Client: The target is a bacterial acyl carrier protein: MTPEAIRAAVLSILGGIAPEVDLAAIRPDADLRDALDIDSMDFLRFVVRLDERLGVSVPEKDYARVRTLASCIAYLSERGASERGPPRPG

The starting antibody Fv is: VH: EVQLLESGGGLVQPGGSLRLSCAASGFTSSALVSSWVRQAPGKGLEWVSSILVGGGLTYYADSVKGRFTISRDNSKNTLYLQMNSLRAEDTAVYYCARYEYDRYTGKLTFEVWGQGTTVTVSS VL: QAVLTQPASLSASPGASASLTCTLRSGFRVGRFSIYWYQQKPGSPPQYLLRYSSDMIKQQGSGVPSRFSGSKDASANAGILLISGLQSEDEADYYCMIIDKYQQVFGGGTKLTVL

Predicted starting complex, target first:
């Protein structure tokens, strides 16, 4: 995926978690949990959605690398993110 | 519906050990977080331990750190709590709880609690 | 200092509303946390009611009636559980909880009596 396609997918995931936030106003270097006022449960949900939608599993040691929009896009590009279909049962 | 059933409680002397189990039945797609929460007689709820999705991340209350170990067996859909060096203040009903996650929609769907298992630590 | 403080008891009449508060200690800002609410009846396990972070980030528990709702009072640094149209079966203990760095913190609970 291109960085632009990755960005669009990440914003789509964030829009499902924090729909009241103006996603276009998120600064690329802002901490996403602070910018969205979400708790650690919602951040964990964000990480799980990155795997399901983009095929990139993010281990805890790498959570700091997906805490901003810019670093998240770079991390996903580095890991070869690709758009996925809906999760399969089981 | 998801149902959780704890087992393994009982009467034990101080310094002893017990292993609690929490078997999940019904629909079980993925737990975002699985937890143990205890309640001493006549007291409120106290969080004990959690294990996150993926299974590599565990968290403990300071009161149990170093004595208790949370784990799970995904093939049996079972959560465990190994309790060592038990003390009188560990006497409580122990509940397991799961924070369920819908993999299709990406939404946190519901939280489920078991019926509890009683641990009594007494000389 | 307790992280979450709840009044020990509250009484209200059938058909009225009850407003249960969960006050965060200084150093915790209510706007930064989802507030999780649980009901527990004597002899039974806790049951999840709902969580509330904002009107756009909230969740009702399975089978929990819409007369249970969450809100926040930022000036009081508190989460609020509102129970409208009180019924006798709403008589129970109510706990709030927050998740701080993946660790759960419970309030001391409020005993609601419906008279």
């Amino acid at each position: 995926m291109t960085p632009e396609a990755i960005r669009a997918a990440v914003l789509s995931i964030l829009g499902g978690i924090a729909p009241e936030v103006d996603l276009a106003a998120i600064r690329p270097d802002a901490d996403l949990r602070d910018a969205l006022d979400i708790d650690s449960m919602d951040f964990l949900r964000f990480v799980v959605r990155l795997d399901e939608r983009l095929g990139v599993s993010v281990p805890e040691k790498d959570y700091a690398r997906v805490r901003t929009l810019a670093s998240c896009i770079a991390y996903l590009s580095e890991r070869g993110a690709s758009e996925r279909g809906p999760p399969r049962p089981g | 519906e998801v149902q959780l059933l704890e087992s393994g409680g009982g009467l034990v002397q101080p310094g002893g050990s017990l292993r609690l189990s929490c078997a999940a039945s019904g629909f079980t797609s993925s737990a975002l977080v699985s937890s143990w929460v205890r309640q001493a007689p006549g007291k409120g709820l106290e969080w004990v331990s959690s294990i996150l999705v993926g299974g590599g991340l565990t968290y403990y209350a300071d009161s149990v750190k170093g004595r208790f170990t949370i784990s799970r067996d995904n093939s049996k859909n079972t959560l465990y709590l190994q309790m060592n060096s038990l003390r009188a203040e560990d006497t409580a009903v122990y509940y397991c709880a799961r924070y369920e996650y819908d993999r299709y929609t990406g939404k946190l769907t519901f939280e489920v609690w078991g019926q509890g298992t009683t641990v009594t630590v007494s000389s | 200092q307790a992280v979450l403080t709840q009044p020990a008891s509250l009484s209200a009449s059938p058909g009225a509303s009850a407003s249960l508060t969960c006050t965060l200690r200084s150093g915790f800002r209510v706007g930064r946390f989802s507030i999780y609410w649980y009901q527990q009846k004597p002899g039974s396990p806790p049951q999840y009611l709902l969580r509330y972070s904002s009107d756009m980030i909230k969740q009702q528990g399975s089978g929990v009636p819409s007369r249970f709702s969450g809100s926040k009072d930022a000036s009081a640094n508190a989460g609020i559980l509102l129970i409208s149209g009180l019924q006798s079966e709403d008589e129970a203990d109510y706990y709030c909880m927050i998740i701080d760095k993946y660790q759960q913190v419970f309030g001391g609970g409020t005993k609601l009596t419906v008279l």

Consultant: All structures and outcomes here are computed predictions, not experimental measurements.

Client: Numbering each chain sequentially, what does heavy-chain p.Val33Leu do? The valine rests against target Met41.

Consultant: It ranks better and becomes the parent sequence. Leucine still touches Met41, and its extra carbon may fill that hydrophobic space more snugly. Elsewhere, light-chain Arg29 gains a salt bridge to target Asp37, while light-chain Arg51 loses one to Asp42.

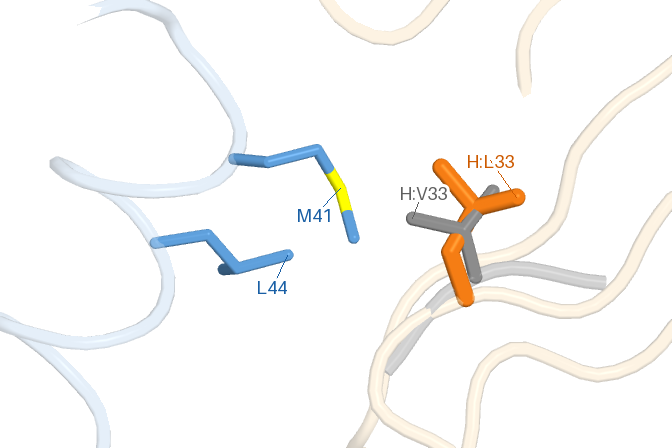
Heavy-chain p.Val33Leu, with the old side chain gray, the new one orange, and target Met41 and Leu44 blue. Only one of the repeated predictions is pictured each time, with dashes for its possible hydrogen bonds; the discussion ignores those that don't recur across predictions.

Client: What about heavy-chain p.Leu108Met with light-chain p.Met56Ser? Leu108 contacts target Met41 and Arg45, and Met56 contacts target Pro19 and Glu20.

Consultant: The pair ranks far worse and is dropped. The new methionine keeps only Met41, and the serine only Glu20. Thinner packing at both sites could explain it, but neither swap can be blamed individually.

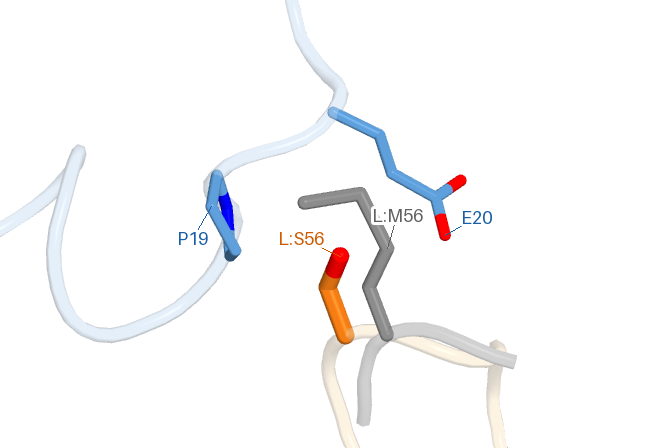
Light-chain p.Met56Ser beside target Pro19 and Glu20.

Client: Heavy-chain Tyr101 lies against target Arg45, Val48 and Glu52, hydrogen bonding to the glutamate. How does p.Tyr101His fare?

Consultant: It is expected to reduce affinity, so tyrosine stays. Histidine keeps Val48 and the hydrogen bond and reaches target Arg49, but stops packing against Arg45 and Glu52. The smaller ring probably covers this helix less well.

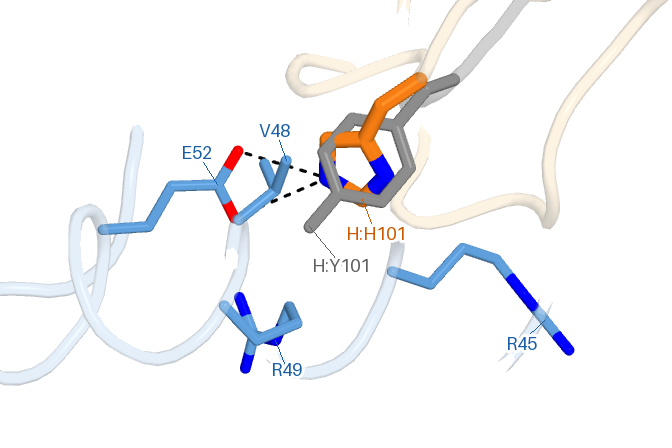
Heavy-chain p.Tyr101His with target Arg45, Val48, Arg49 and Glu52.

Client: And light-chain p.Arg32Ile? The arginine forms salt bridges with target Asp34 and Asp37, touches Ile38, and shares a backbone hydrogen bond with Asp39.

Consultant: This step ranks far worse than the parent sequence. Isoleucine makes no lasting target contact, presumably lacking the reach and positive charge that suit this acidic patch.

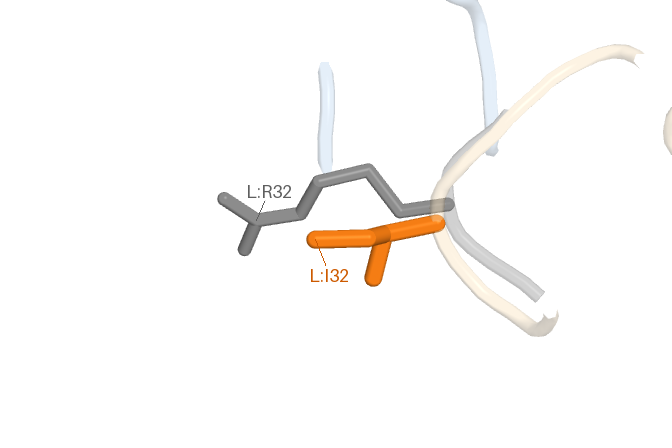
Light-chain p.Arg32Ile, with the old binder overlaid on the new pose and no target residue near enough to draw.

Client: Light-chain Ser54 hydrogen bonds to target Glu20. What follows from p.Ser54Arg?

Consultant: The ranking is about the same, and serine stays. Arginine makes a salt bridge with Glu20 and hydrogen bonds to the target backbone at Leu36 and Asp37. Packing lost at light-chain Phe33 and Ile57 may offset those gains.

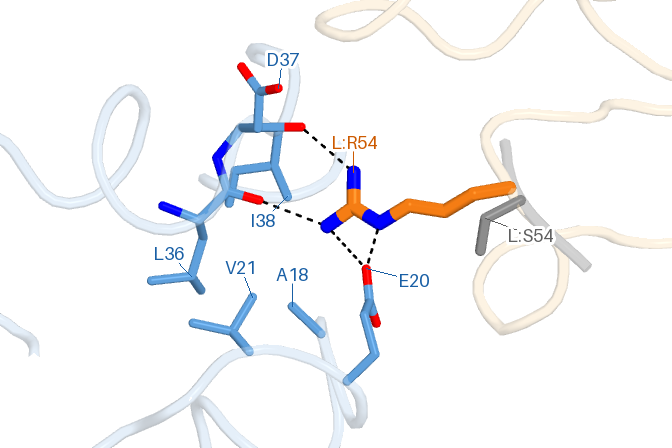
Light-chain p.Ser54Arg near target Glu20, Leu36 and Asp37.

Client: Back at light-chain Arg32, the partner of target Asp34 and Asp37, how does p.Arg32His compare?

Consultant: It is expected to reduce affinity greatly, so arginine remains. Histidine only grazes target Asp34 and Ile38. Like isoleucine, it loses both salt bridges, which suggests that polarity cannot replace a long, reliably charged side chain.

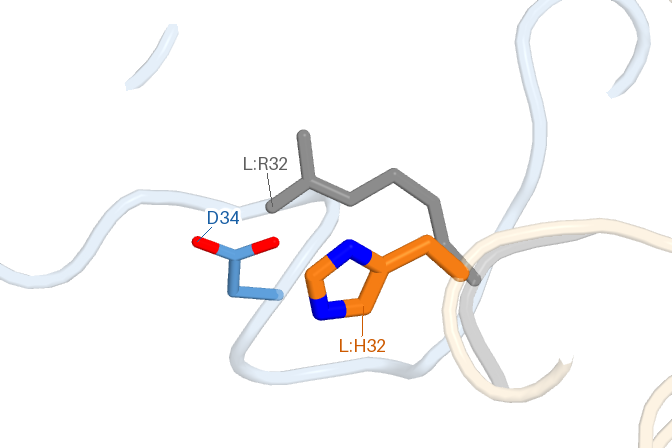
Light-chain p.Arg32His near target Asp34, with the old binder overlaid on the new pose.

Client: Suppose heavy-chain p.Tyr101Thr comes with light-chain p.Gly31Thr? Tyr101 spans target Arg45, Val48 and Glu52, while Gly31 just brushes target Asp37.

Consultant: Together they rank far worse, and neither is kept. Heavy-chain Thr101 scarcely reaches Arg45, and light-chain Thr31 remains marginal to Asp37. Losing the aromatic ring is a plausible cause, given the histidine result at 101, though this step does not separate the swaps.

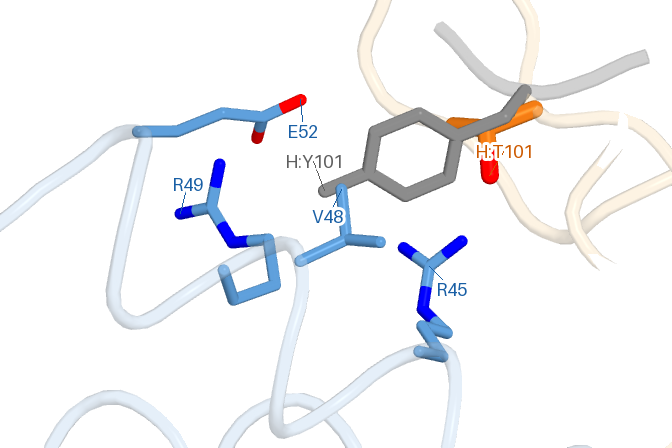
Heavy-chain p.Tyr101Thr with target Arg45, Val48, Arg49 and Glu52.

Client: Heavy-chain Leu57 sits against target Glu60. What happens with p.Leu57Arg?

Consultant: It ranks worse, so leucine stays. Arginine does form a salt bridge with Glu60, but light-chain Arg29 loses its bridge to target Asp37, and light-chain Arg32 loses packing. The local gain may come at the expense of fit elsewhere.

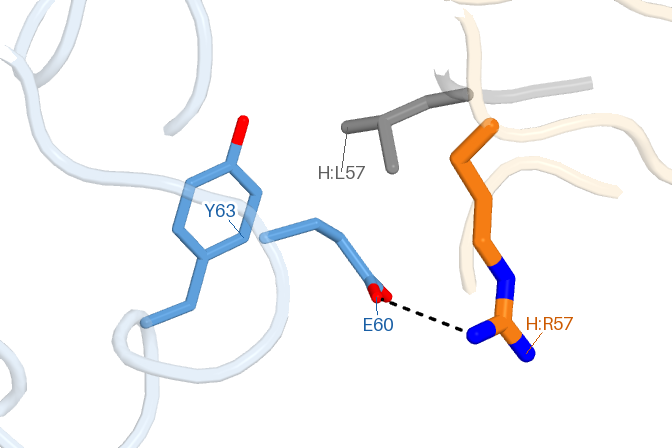
Heavy-chain p.Leu57Arg beside target Glu60 and Tyr63.

Client: And heavy-chain p.Tyr104Asp, where the tyrosine skims target Arg49 and Pro87?

Consultant: Predicted affinity is essentially unchanged, and the parent sequence stands. Aspartate makes a backbone hydrogen bond with Arg49 but no salt bridge. The side chain here seems to matter little.

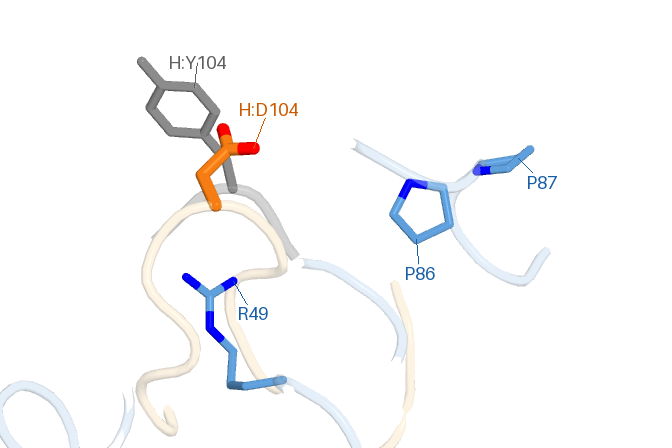
Heavy-chain p.Tyr104Asp with target Arg49, Pro86 and Pro87.

Client: How do heavy-chain p.Leu57Trp and p.Leu108Gln do together? Leu57 touches target Glu60, and Leu108 touches target Met41 and Arg45.

Consultant: They are expected to reduce affinity and are set aside. Tryptophan still meets Glu60, whereas glutamine holds no stable contact. Lost nonpolar packing at 108 may be responsible, although the bulky tryptophan could contribute.

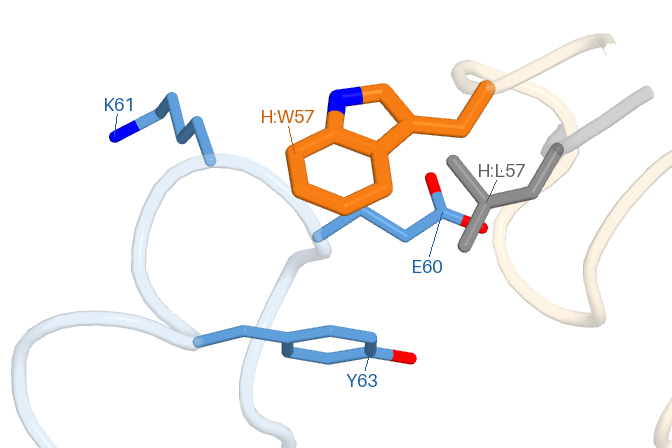
Heavy-chain p.Leu57Trp near target Glu60, Lys61 and Tyr63.

Client: What of heavy-chain p.Tyr59Leu with light-chain p.Ile99Trp? Tyr59 has no steady partner in the parent sequence. Ile99 touches target Met41 and makes a backbone hydrogen bond with Ser40.

Consultant: This combination ranks better, and both swaps enter the parent sequence. Leu59 also lacks a steady partner, while Trp99 keeps both contacts, perhaps offering Met41 a broader surface. Heavy-chain Leu52 and Val53 now meet target Val48, and heavy-chain Leu57 meets Leu44, though some other packing is lost. The antibody may sit better on this hydrophobic patch, but neither swap can take sole credit.

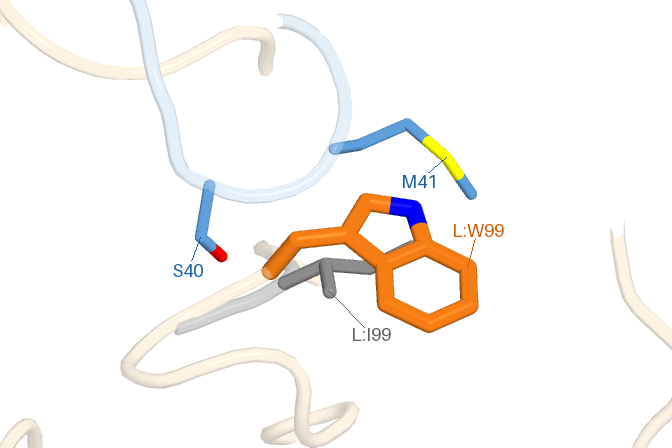
Light-chain p.Ile99Trp beside target Ser40 and Met41.

Client: From there, what about heavy-chain p.Leu108Asn with light-chain p.Ile57Phe? Leu108 now leans on target Arg45, and Ile57 on target Pro19 and Glu20.

Consultant: The result ranks worse, so neither carries forward. Asparagine has no persistent contact, and phenylalanine trades Pro19 and Glu20 for target Ile38. Either loss of packing might account for it.

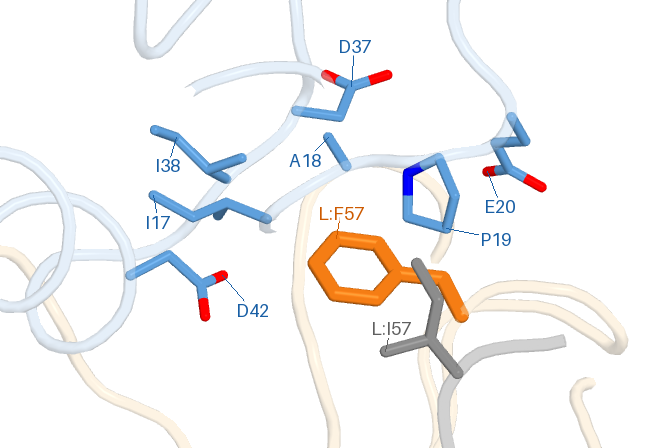
Light-chain p.Ile57Phe near target Pro19, Glu20 and Ile38.

Client: Light-chain Gly31 has only a glancing contact with target Asp37. What does p.Gly31His do?

Consultant: It ranks about level with the parent sequence, which keeps glycine. Histidine engages Asp37 just as faintly, so the added ring apparently contributes little.

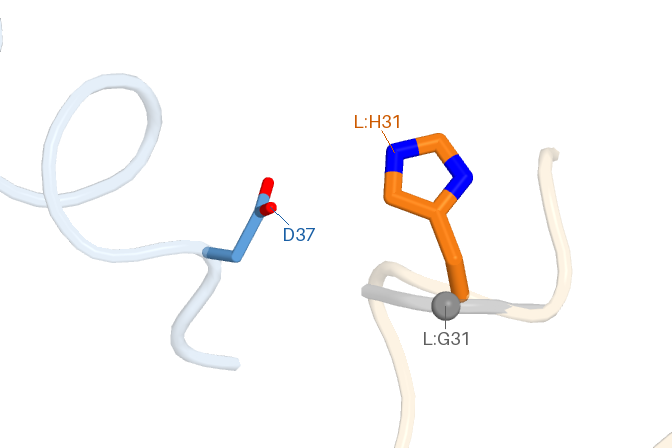
Light-chain p.Gly31His beside target Asp37.

Client: And heavy-chain p.Leu108Tyr alone, replacing the leucine against target Arg45?

Consultant: That is expected to reduce affinity, and leucine is retained. Tyrosine hardly touches Arg45, and heavy-chain residues 52, 53 and 57 lose packing on target Val48 or Leu44. Since methionine, glutamine and asparagine also give up Arg45, leucine's branched, nonpolar shape probably suits this spot.

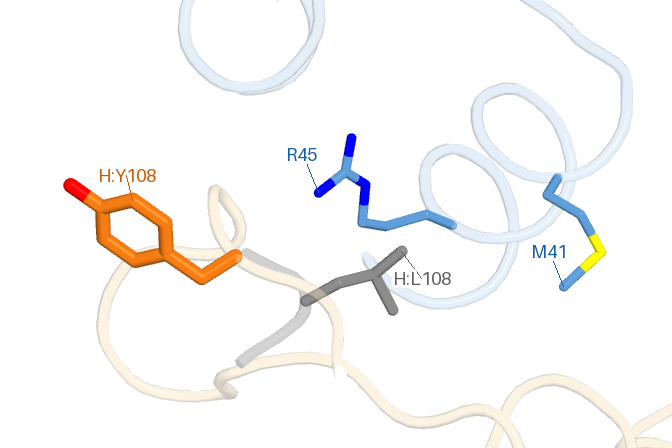
Heavy-chain p.Leu108Tyr with target Met41 and Arg45.

Client: Light-chain Ser53 makes no consistent target contact. How does p.Ser53Lys fare?

Consultant: It is expected to enhance affinity and joins the parent sequence. Lysine forms a salt bridge with target Asp42 and a hydrogen bond to the backbone of Asp37. Light-chain Arg32 and Phe33 also gain packing on target Ile38 and Asp39. Its length likely delivers positive charge to an acidic site that serine cannot reach.

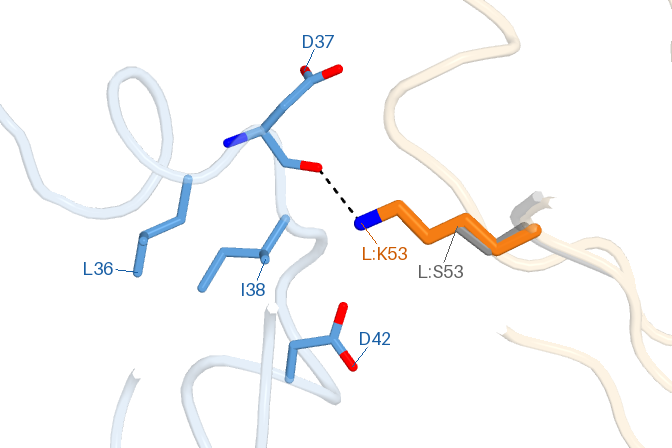
Light-chain p.Ser53Lys with target Leu36, Asp37, Ile38 and Asp42.

Client: Which design is best overall?

Consultant: The one carrying heavy-chain p.Val33Leu and p.Tyr59Leu with light-chain p.Ser53Lys and p.Ile99Trp. It ranks far better than the start, and its interface is predicted with confidence: VH: EVQLLESGGGLVQPGGSLRLSCAASGFTSSALLSSWVRQAPGKGLEWVSSILVGGGLTLYADSVKGRFTISRDNSKNTLYLQMNSLRAEDTAVYYCARYEYDRYTGKLTFEVWGQGTTVTVSS VL: QAVLTQPASLSASPGASASLTCTLRSGFRVGRFSIYWYQQKPGSPPQYLLRYKSDMIKQQGSGVPSRFSGSKDASANAGILLISGLQSEDEADYYCMIWDKYQQVFGGGTKLTVL

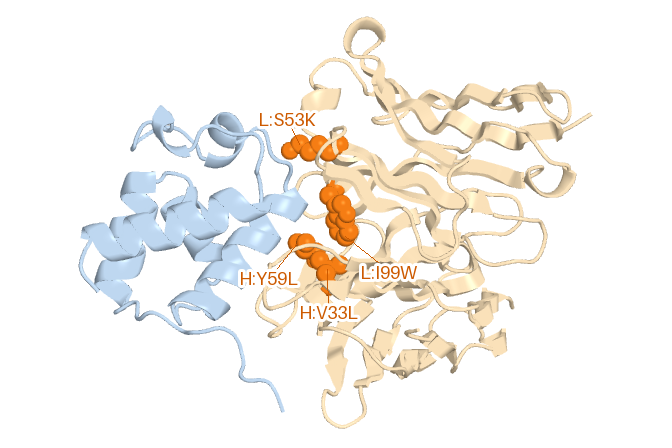
The final complex, with the target pale blue, the binder pale orange, and side chains that differ from the start as orange spheres.

Client: So what does this target want from a binder?

Consultant: The predictions favor long, positive side chains facing target Asp34, Asp37 and Asp42, supplied by light-chain Arg32 and Lys53 alongside Arg29. Around target Met41, Leu44 and Val48 they favor hydrophobic ones, including heavy-chain leucines at 33 and 57 and light-chain Trp99, whose benefit is seen only together with heavy-chain Leu59. Along the same helix, they prefer heavy-chain Tyr101 for its ring and its hydrogen bond to target Glu52, and heavy-chain Leu108 against target Arg45.

They disfavor removing the charge at light-chain 32, shrinking heavy-chain 101 or replacing heavy-chain Leu108. Light-chain 31 and heavy-chain 104 tolerate the single swaps tried, without gain. A new salt bridge is not enough on its own: arginine is neutral in effect at light-chain 54 and ranks worse at heavy-chain 57, so added charge appears to help when the other contacts survive.